# Nanobody swaps against a DUF2384 domain-containing protein from Cytophagales

Target: MVLEARKGVPATTAFEVAEAFQLQANELEAIYELSTKTLRNYSQEKKPLSPASSEKTLKIIALYNLGVEVFGEAAAFLRWLDKPAHGLDGEVPLKLLETTGGIDLVTEELQRIAHGDLS

Starting nanobody, numbered straight along the chain: QVQLVESGGGLVQPGGSLRLSCVASGFTFGDLGINWFRQAPGKEREFVAGVYTSFASTYYADSVKGRFTVSRDDAKNTVYLQMNSLKPEDTGVYYCKRYDVDALRSLWGQGTQVTVSS

Predicted starting complex, target first:
């Protein structure tokens, strides 16, 4: 969206993130720090996500695309997200998506996996 | 009442084609994505293909890439799965799935049987 940063990301995007990542309700709520009922209300009112949540959402979408590229398919990427990762000191990558810093760490790990020789 | 209804399954020979339809009713089609899953006899349900509004792309399981194509027709509230070069291992019940924002849960269709006989 050309006016994306000024208008914010549509709240319905959070539900597409949940669909693509196959998130449970509590996982979605942890990422956005809002209840699913609040996210639904935002969607119905056509209220955008906050600037912080909008940035997080855009990073998560980019991370999804990178993960699918690295692992070849979504199912393989999602399996990796659900399990402790050696390159992340045993953290579960899905849990790290709750913060922008965590999203950046997971993105960097995916980049290392993609390049093999650089990590 | 919100619903997803699959159709287009059937019996087909290896190398054949089928086109599945998933018709969505009771909610705005263009706001949320739809995924296709399948379940072979004795196996877990697995992701086949997905299309999302916000991701500007389509996604496929490795086993179907180059053979299956997912597409949308927003005017008909329908998502299609074009299945070409079918193999016996594609046999299973195919489901479409969408998150139901109003009910705050996943909504699954009843499924359509695809059988590829060798």
């Amino acid at each position: 969206m050309v006016l994306e940063a000024r208008k914010g990301v549509p709240a319905t995007t959070a539900f597409e993130v949940a669909e693509a990542f196959q998130l449970q309700a509590n996982e979605l709520e942890a990422i956005y720090e809002l209840s699913t009922k609040t996210l639904r209300n935002y969607s119905q009112e056509k209220k955008p996500l906050s600037p912080a949540s909008s940035e997080k959402t855009l990073k998560i979408i980019a991370l999804y695309n990178l993960g699918v590229e690295v692992f070849g398919e979504a199912a393989a990427f999602l399996r990796w997200l659900d399990k402790p990762a050696h390159g992340l000191d045993g953290e579960v990558p899905l849990k790290l998506l709750e913060t922008t810093g965590g999203i950046d760490l997971v993105t960097e790990e995916l980049q290392r996996i993609a390049h093999g020789d650089l990590s | 009442q919100v619903q997803l209804v699959e159709s287009g399954g059937g019996l087909v020979q290896p190398g054949g084609s089928l086109r599945l339809s998933c018709v969505a009713s009771g909610f705005t089609f263009g706001d949320l994505g739809i995924n296709w899953f399948r379940q072979a006899p004795g196996k877990e349900r697995e992701f086949v293909a997905g299309v999302y509004t916000s991701f500007a792309s389509t996604y496929y399981a490795d086993s179907v890439k180059g053979r299956f194509t997912v597409s949308r027709d927003d005017a008909k509230n329908t998502v299609y799965l074009q299945m070409n070069s079918l193999k016996p291992e594609d046999t299973g019940v195919y489901y479409c799935k969408r998150y139901d924002v109003d009910a705050l849960r996943s909504l699954w269709g009843q499924g359509t049987q695809v059988t590829v006989s060798s």

The structures and binding outcomes below are all computed; nobody has measured them.

## Candidate 1: F29->I

Carrying F29->I in CDR1, the complex with the target was predicted to be about as stable as the starting design. F29 had no lasting contact with the target, and neither did I29. Trading one greasy side chain for another out there probably changed little that the target could feel. The swap was not kept, so F29 stayed.

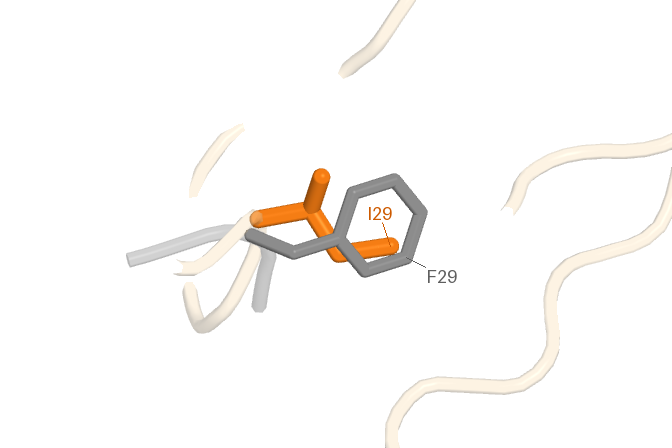
The F29->I swap in CDR1, with the old side chain in gray and the new one in orange; no target residue is close enough to be drawn. In every panel, a dashed line is a polar contact in that particular model; some don't hold up in repeat predictions, and the text doesn't count them.

## Candidate 2: F55->H and Y59->L

For the variant with both CDR2 swaps, predicted binding strength shrank by a large margin. F55 had been packed against the target's E16, V17, A20, I61 and Y64. Y59 had packed on target Y64 and V68 and hydrogen-bonded to N65. Neither replacement could be placed with confidence. H55 is more polar than F55, and L59 cannot make the hydrogen bond to N65, so both changes may have hurt, but the pair can't be separated. The working design was still the starting one.

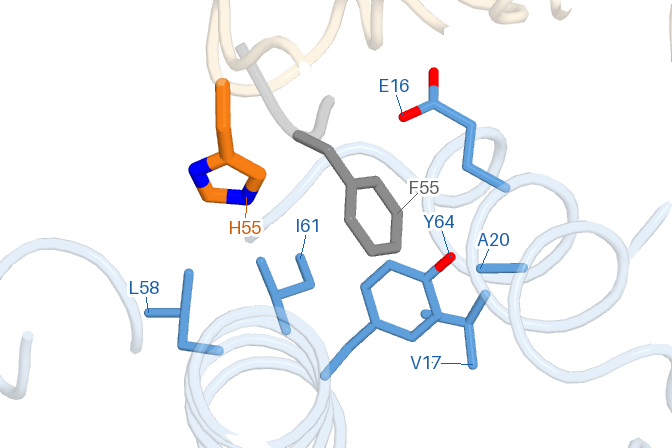
The F55->H swap beside target residues E16, V17, A20, L58, I61 and Y64.

## Candidate 3: L32->G and Y52->A

With L32->G and Y52->A made together, binding to the target was likely to be far poorer, according to the model. L32 in CDR1 had packed on target F15, and Y52 in CDR2 on target E19 and A20. Both swaps strip away most of a side chain, which probably left too little surface to pack. The model gave no trustworthy placement for either new residue, and the shares of blame are unknown. Both swaps were dropped.

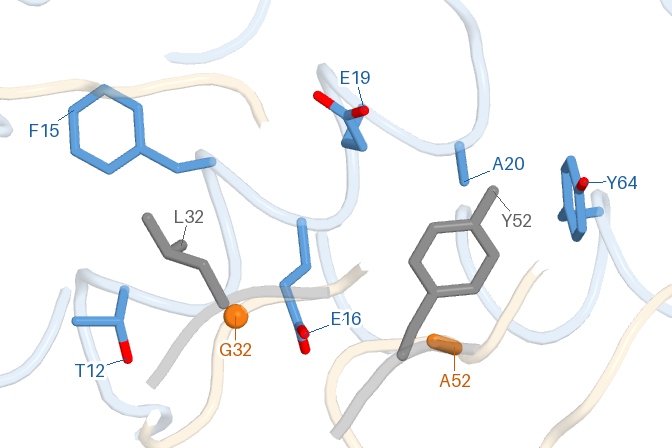
Y52->A and L32->G, laid onto the earlier design's pose, near target residues T12, F15, E16, E19, A20 and Y64.

## Candidate 4: Y52->N

What happened to predicted binding with Y52->N alone was that it went down, and a long way. The tyrosine's packing on target E19 and A20 was the contact at stake, and N52 had no reliable modelled position to replace it. Asparagine is smaller, more polar and has no aromatic ring, so it was probably a poor stand-in. Y52 stayed in the working design.

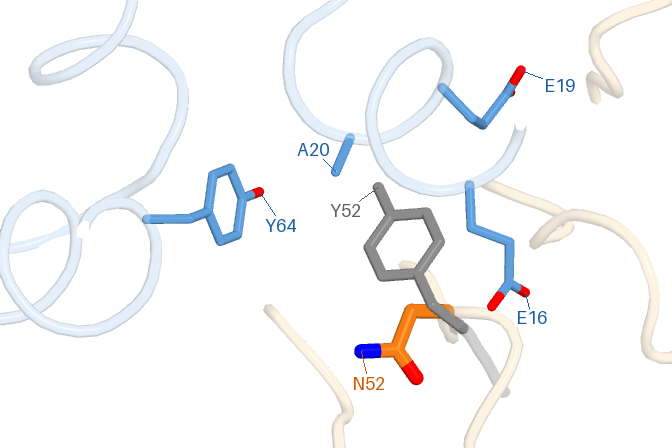
Y52->N, laid onto the earlier design's pose, near target residues E16, E19, A20 and Y64.

## Candidate 5: L32->Y

Relative to the working design, L32->Y seemed to disfavor complex formation with the target, a plain loss in the predictions rather than a huge one. L32 had packed on target F15; Y32 gave that up and only grazed target E16. Elsewhere, the nanobody's D102 lost its hydrogen bond to target Q44. The bulkier, more polar tyrosine probably suited this spot less well than leucine. L32 was retained.

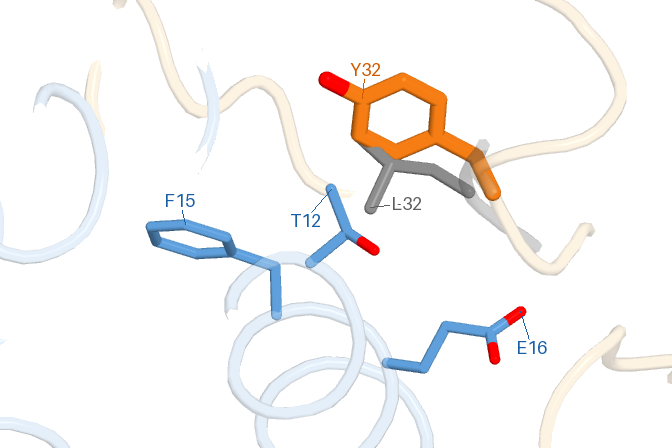
The L32->Y swap in CDR1, with target residues T12, F15 and E16.

## Candidate 6: Y59->M and Y99->M

From what the model said, Y59->M plus Y99->M likely diminished binding severely. Y59 had packed on target Y64 and V68 and hydrogen-bonded to N65, while Y99 in CDR3 had packed on target F15. Methionine is greasy and flexible but has neither the aromatic ring nor the hydroxyl, which may be why it fell short. The new contacts were too uncertain to read, and the two effects can't be split. Both tyrosines stayed.

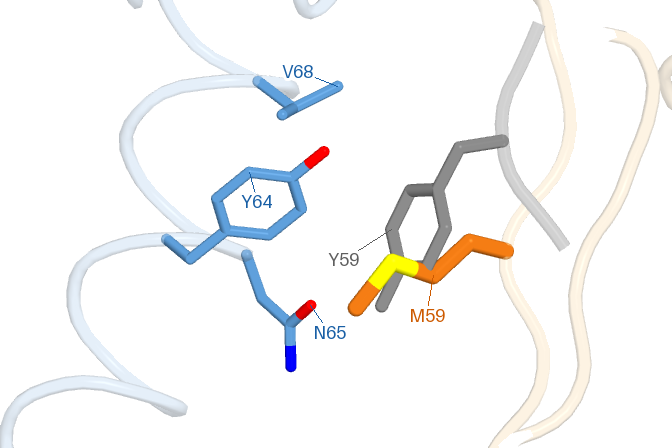
The Y59->M swap in CDR2, with target residues Y64, N65 and V68.

## Candidate 7: F55->W

Carrying F55->W, the complex with the target was predicted to be more stable than the working design. W55 kept all the packing F55 had, on target E16, V17, A20, I61 and Y64, and added a hydrogen bond to N65. That extra polar contact on top of an intact greasy one is a plausible reason for the gain. Elsewhere, F29 now packed on target T12, S43 and Q44, while D62 lost its contacts with target E73. W55 was carried forward.

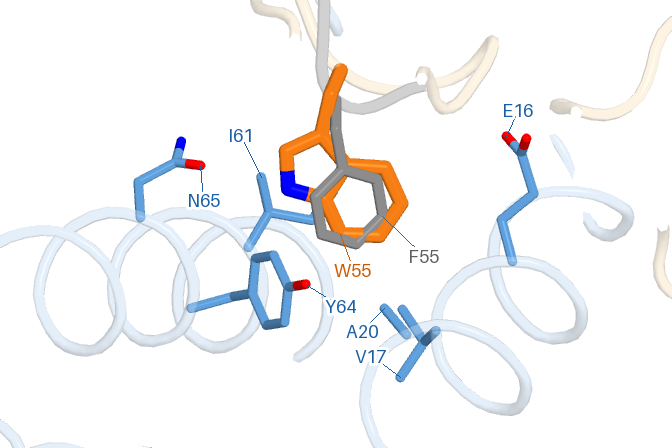
The F55->W swap in CDR2, with target residues E16, V17, A20, I61, Y64 and N65.

## Candidate 8: Y99->W

For the Y99->W variant, predicted binding strength shrank greatly. In the working design, Y99 packed on target F15, A18 and E19. W99 kept only E19, adding a hydrogen bond to it from its backbone. L32 regained packing on target F15 and K97 formed a salt bridge with E19, but F29 lost its contacts with T12, S43 and Q44. The larger ring system probably didn't fit the tyrosine's place. Y99 stayed.

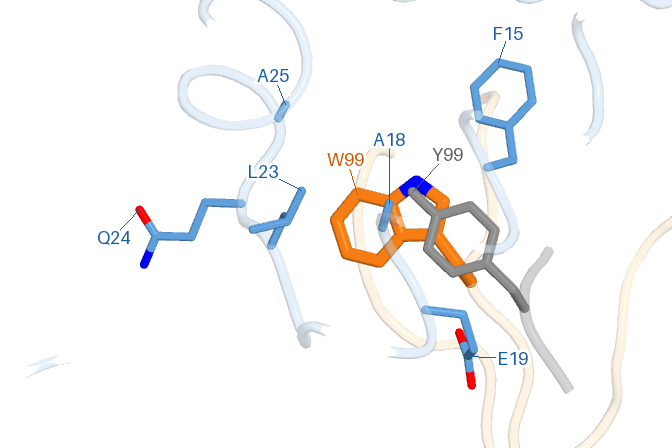
The Y99->W swap in CDR3, with target residues F15, A18, E19, L23, Q24 and A25.

## Candidate 9: G33->K

With G33->K made, binding to the target was likely to be far poorer, the model said. G33's backbone had hydrogen-bonded to target E16. K33 instead formed a salt bridge with target E19, an attractive pairing of opposite charges, yet the whole nanobody shifted and F29 again lost T12, S43 and Q44. A long charged side chain where there had been none probably forced that move. The glycine was kept.

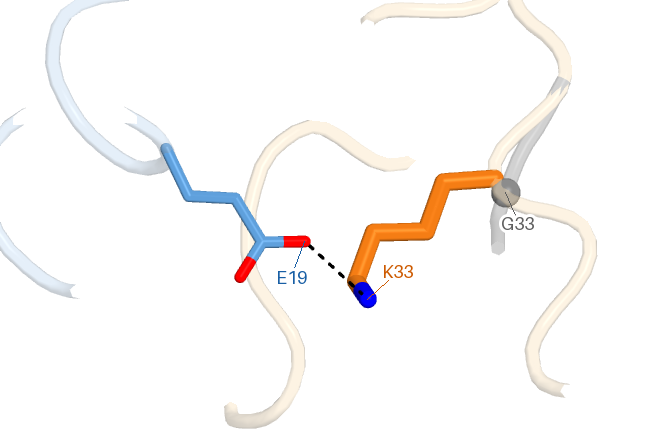
The G33->K swap near target E19, with the old nanobody laid onto the new pose.

## Candidate 10: S54->G and S57->K

What happened to predicted binding with this CDR2 pair was that it went up. S54 had hydrogen-bonded to target T13 and E16 and packed on T13; G54 kept only the backbone hydrogen bond to E16. Position 57 merely brushed target N65 before and after. Elsewhere, L32 gained packing on target T12, and L104 on F15. The direct contacts don't explain the gain, and it can't be assigned to either swap. Both joined the working design.

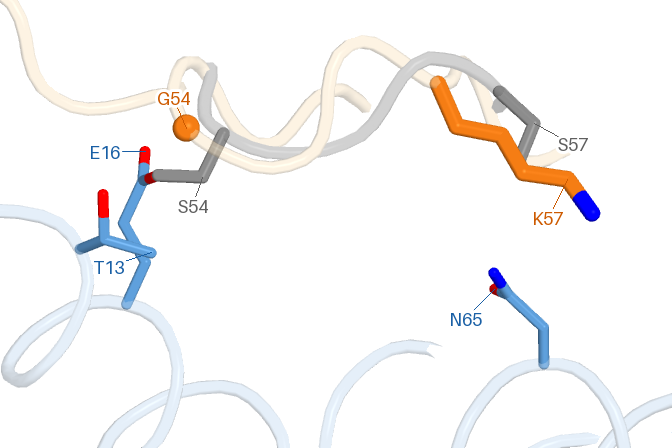
The S54->G and S57->K swaps in CDR2, with target residues T13, E16 and N65.

## Candidate 11: L32->V

Relative to the working design, L32->V seemed to disfavor complex formation with the target strongly. L32 now packed on target T12 and E16; V32 held only E16, and the nanobody's Y52 lost its packing on target E19. Valine is also greasy but shorter, so reach probably mattered here. L32 remained.

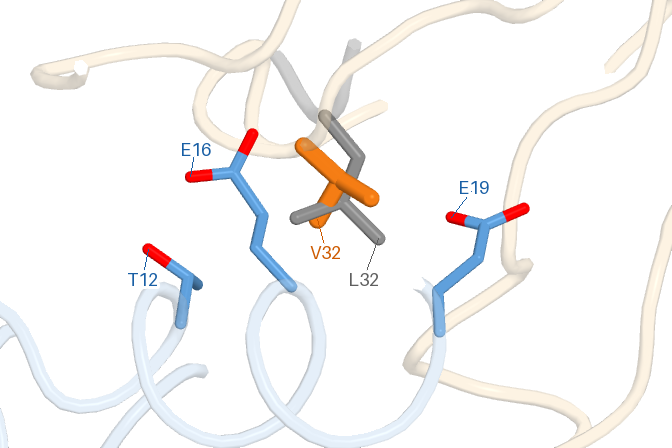
The L32->V swap in CDR1, with target residues T12, E16 and E19.

## Candidate 12: K57->N and Y99->D

From what the model said, K57->N with Y99->D likely diminished binding by a wide margin. K57 had barely met target N65, whereas Y99 had packed on F15, A18 and E19. D99 would put a negative charge near the target's E19, likely an unwelcome match, as well as losing the ring. Neither new residue was placed confidently, and the pair was not tested apart. Both swaps were left out.

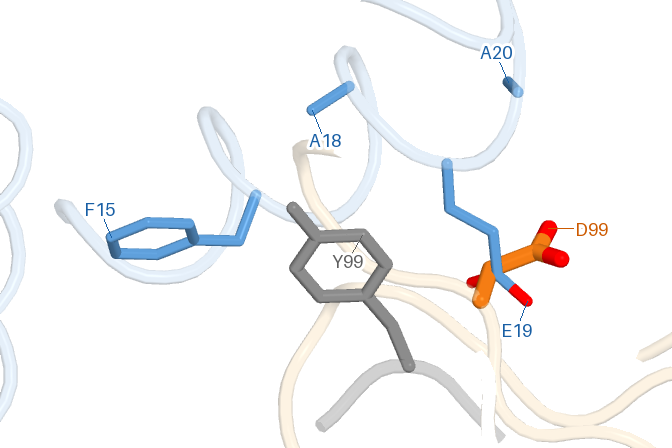
Y99->D, laid onto the earlier design's pose, near target residues F15, A18, E19 and A20.

## Candidate 13: I34->T, N35->S and W55->F

Carrying these three swaps, the complex with the target was predicted to be more stable than the working design. F55 returned with the same packing as W55, on target E16, V17, A20, I61 and Y64. In CDR1, position 34 made no lasting contact either way, and N35's faint touch on target E19 vanished with S35. Elsewhere, Y59 gained packing on V68 and D62 regained its contacts with E73, while D102 lost a salt bridge with R40. The contacts don't show which swap helped. All three were carried forward.

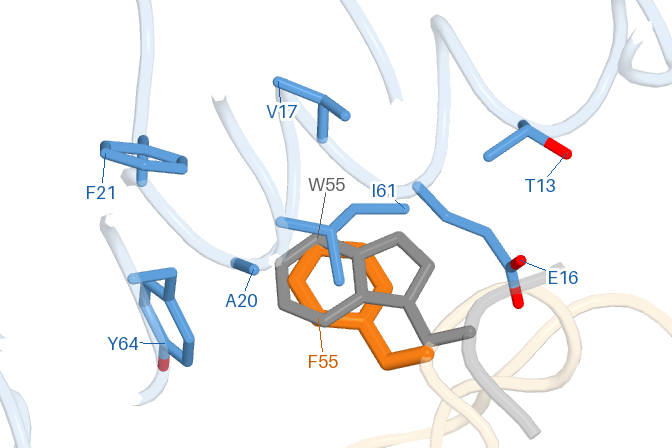
The W55->F swap in CDR2, with target residues T13, E16, V17, A20, F21, I61 and Y64.

## Candidate 14: L32->V and L104->A

For the L32->V, L104->A variant, predicted binding strength shrank, plainly though not drastically. V32 packed on target T12 and F15, where L32 had held T12 and E16. In CDR3, L104 had packed on target F15, T36, K37 and R40; A104 kept just T36. Losing that much greasy side chain probably cost something, though the pair hides how much. Both leucines stayed.

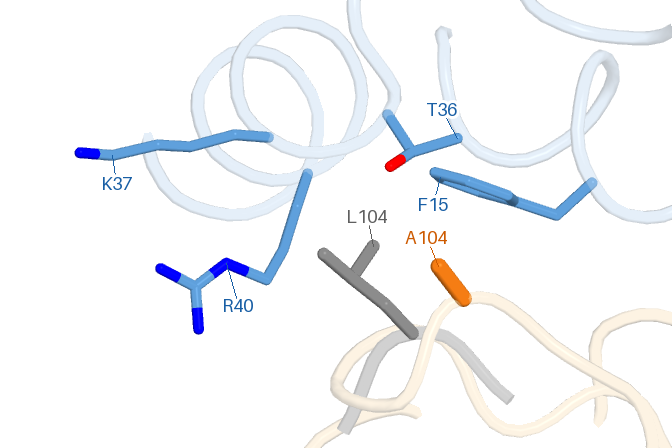
The L104->A swap in CDR3, with target residues F15, T36, K37 and R40.

## Candidate 15: Y99->W and D102->E

With these two CDR3 swaps made, binding to the target was likely to be far poorer in the model's view. W99 kept target F15 but lost E19. D102 had hydrogen-bonded to Q44 and, through its backbone, to R40; E102 only skimmed both. Glutamate has the same charge but is longer, so size may matter there. The two effects remain tangled, and neither swap was kept.

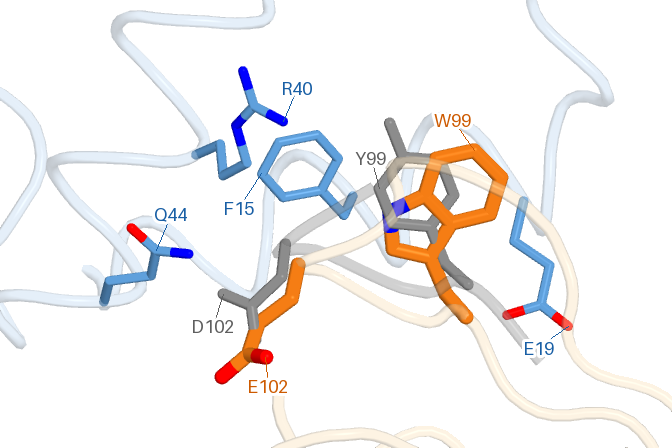
The Y99->W and D102->E swaps in CDR3, with target residues F15, E19, R40 and Q44.

## Candidate 16: F55->W, Y99->E and S106->H

What happened to predicted binding with this trio was that it went down steeply. F55's broad packing, Y99's packing on target F15 and E19, and S106's hydrogen bond to E19 were all at stake, and none of the replacements had a dependable placement. E99 would bring negative charge close to the target's E19, a likely source of repulsion. The trio can't be untangled, and the working design was unchanged.

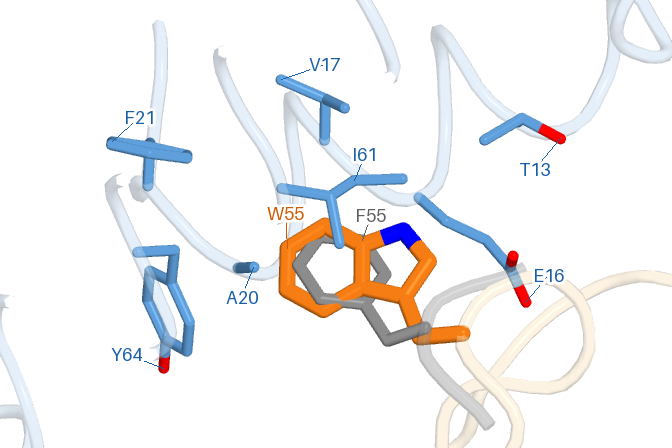
The F55->W swap in CDR2, with target residues T13, E16, V17, A20, F21, I61 and Y64.

## Candidate 17: G54->E, F55->V and D102->M

Relative to the working design, this trio seemed to disfavor complex formation with the target heavily. G54's backbone had bonded to E16, F55 had packed across E16, V17, A20, I61 and Y64, and D102 had bonded to R40 and Q44. E54 would set a negative charge near the target's own E16, a probable clash of like charges. With no confident contacts for the new residues, individual blame is unclear. All three were rejected.

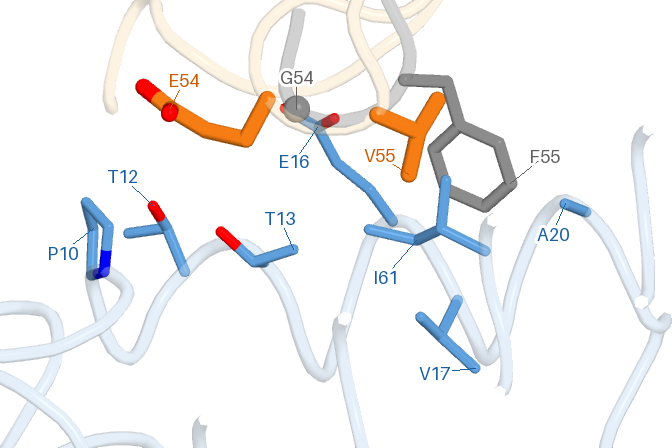
The F55->V and G54->E swaps in CDR2, with target residues P10, T12, T13, E16, V17, A20 and I61.

## Candidate 18: Y52->N and Y99->F

From what the model said, Y52->N with Y99->F likely diminished binding severely. Y52 had packed on target E16 and A20, and Y99 on F15 and E19. N52 had already fared badly alone. F99 keeps the ring and loses only the hydroxyl, but no hydrogen bond from that hydroxyl had been seen, so the contacts don't show whether it added to the damage. Neither swap was kept.

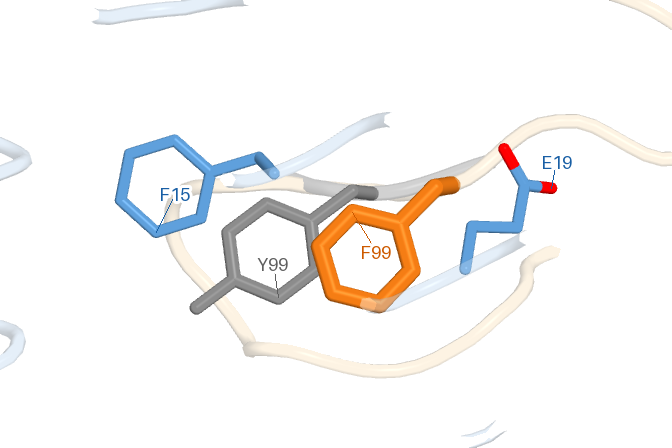
The Y99->F swap in CDR3, with target residues F15 and E19.

## The best design

The best design was candidate 13. It differs from the start by I34->T, N35->S, S54->G and S57->K, with F55 back in place, and its predicted binding is far better than the start's.

Final nanobody: QVQLVESGGGLVQPGGSLRLSCVASGFTFGDLGTSWFRQAPGKEREFVAGVYTGFAKTYYADSVKGRFTVSRDDAKNTVYLQMNSLKPEDTGVYYCKRYDVDALRSLWGQGTQVTVSS

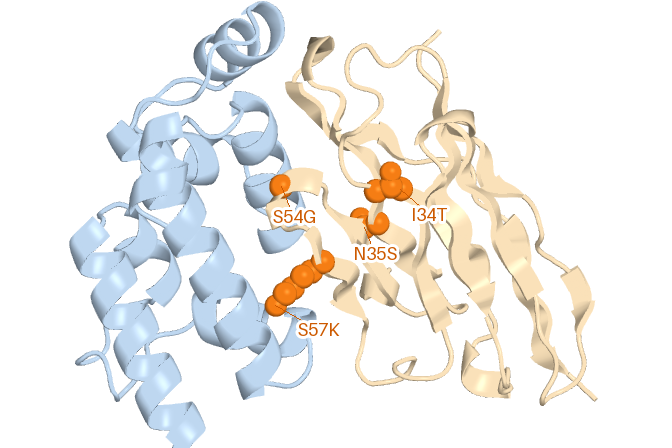
The whole final complex, with the target in pale blue, the nanobody in pale orange and the side chains that differ from the start as orange spheres.

## What this target wants from a binder

The predictions favor a broad aromatic side chain at position 55, set against the target's E16, V17, A20, I61 and Y64. Both F and W served there; H and V appeared only in failing combinations. Y52 looks hard to replace, since N failed alone. Y59 pairs packing with a hydrogen bond to target N65, and L and M failed there, though always with a partner swap.

In CDR1, the predictions favor leucine at 32 and glycine at 33. Y and V at 32 each lost out alone, and lysine at 33 moved the whole pose despite its salt bridge.

In CDR3, keep Y99 near target F15 and E19. W failed there alone, and M, D, E and F failed in company. D102, facing R40 and Q44, and L104, packed around F15, T36, K37 and R40, also look worth keeping, on less certain evidence. K97 suits target E19 by charge, but was never varied.

Avoid adding negative charge near the target's E16 and E19, a caution drawn from combined swaps. Small changes at 34, 35, 54 and 57 were tolerated in winning groups, but which of them helped is still open.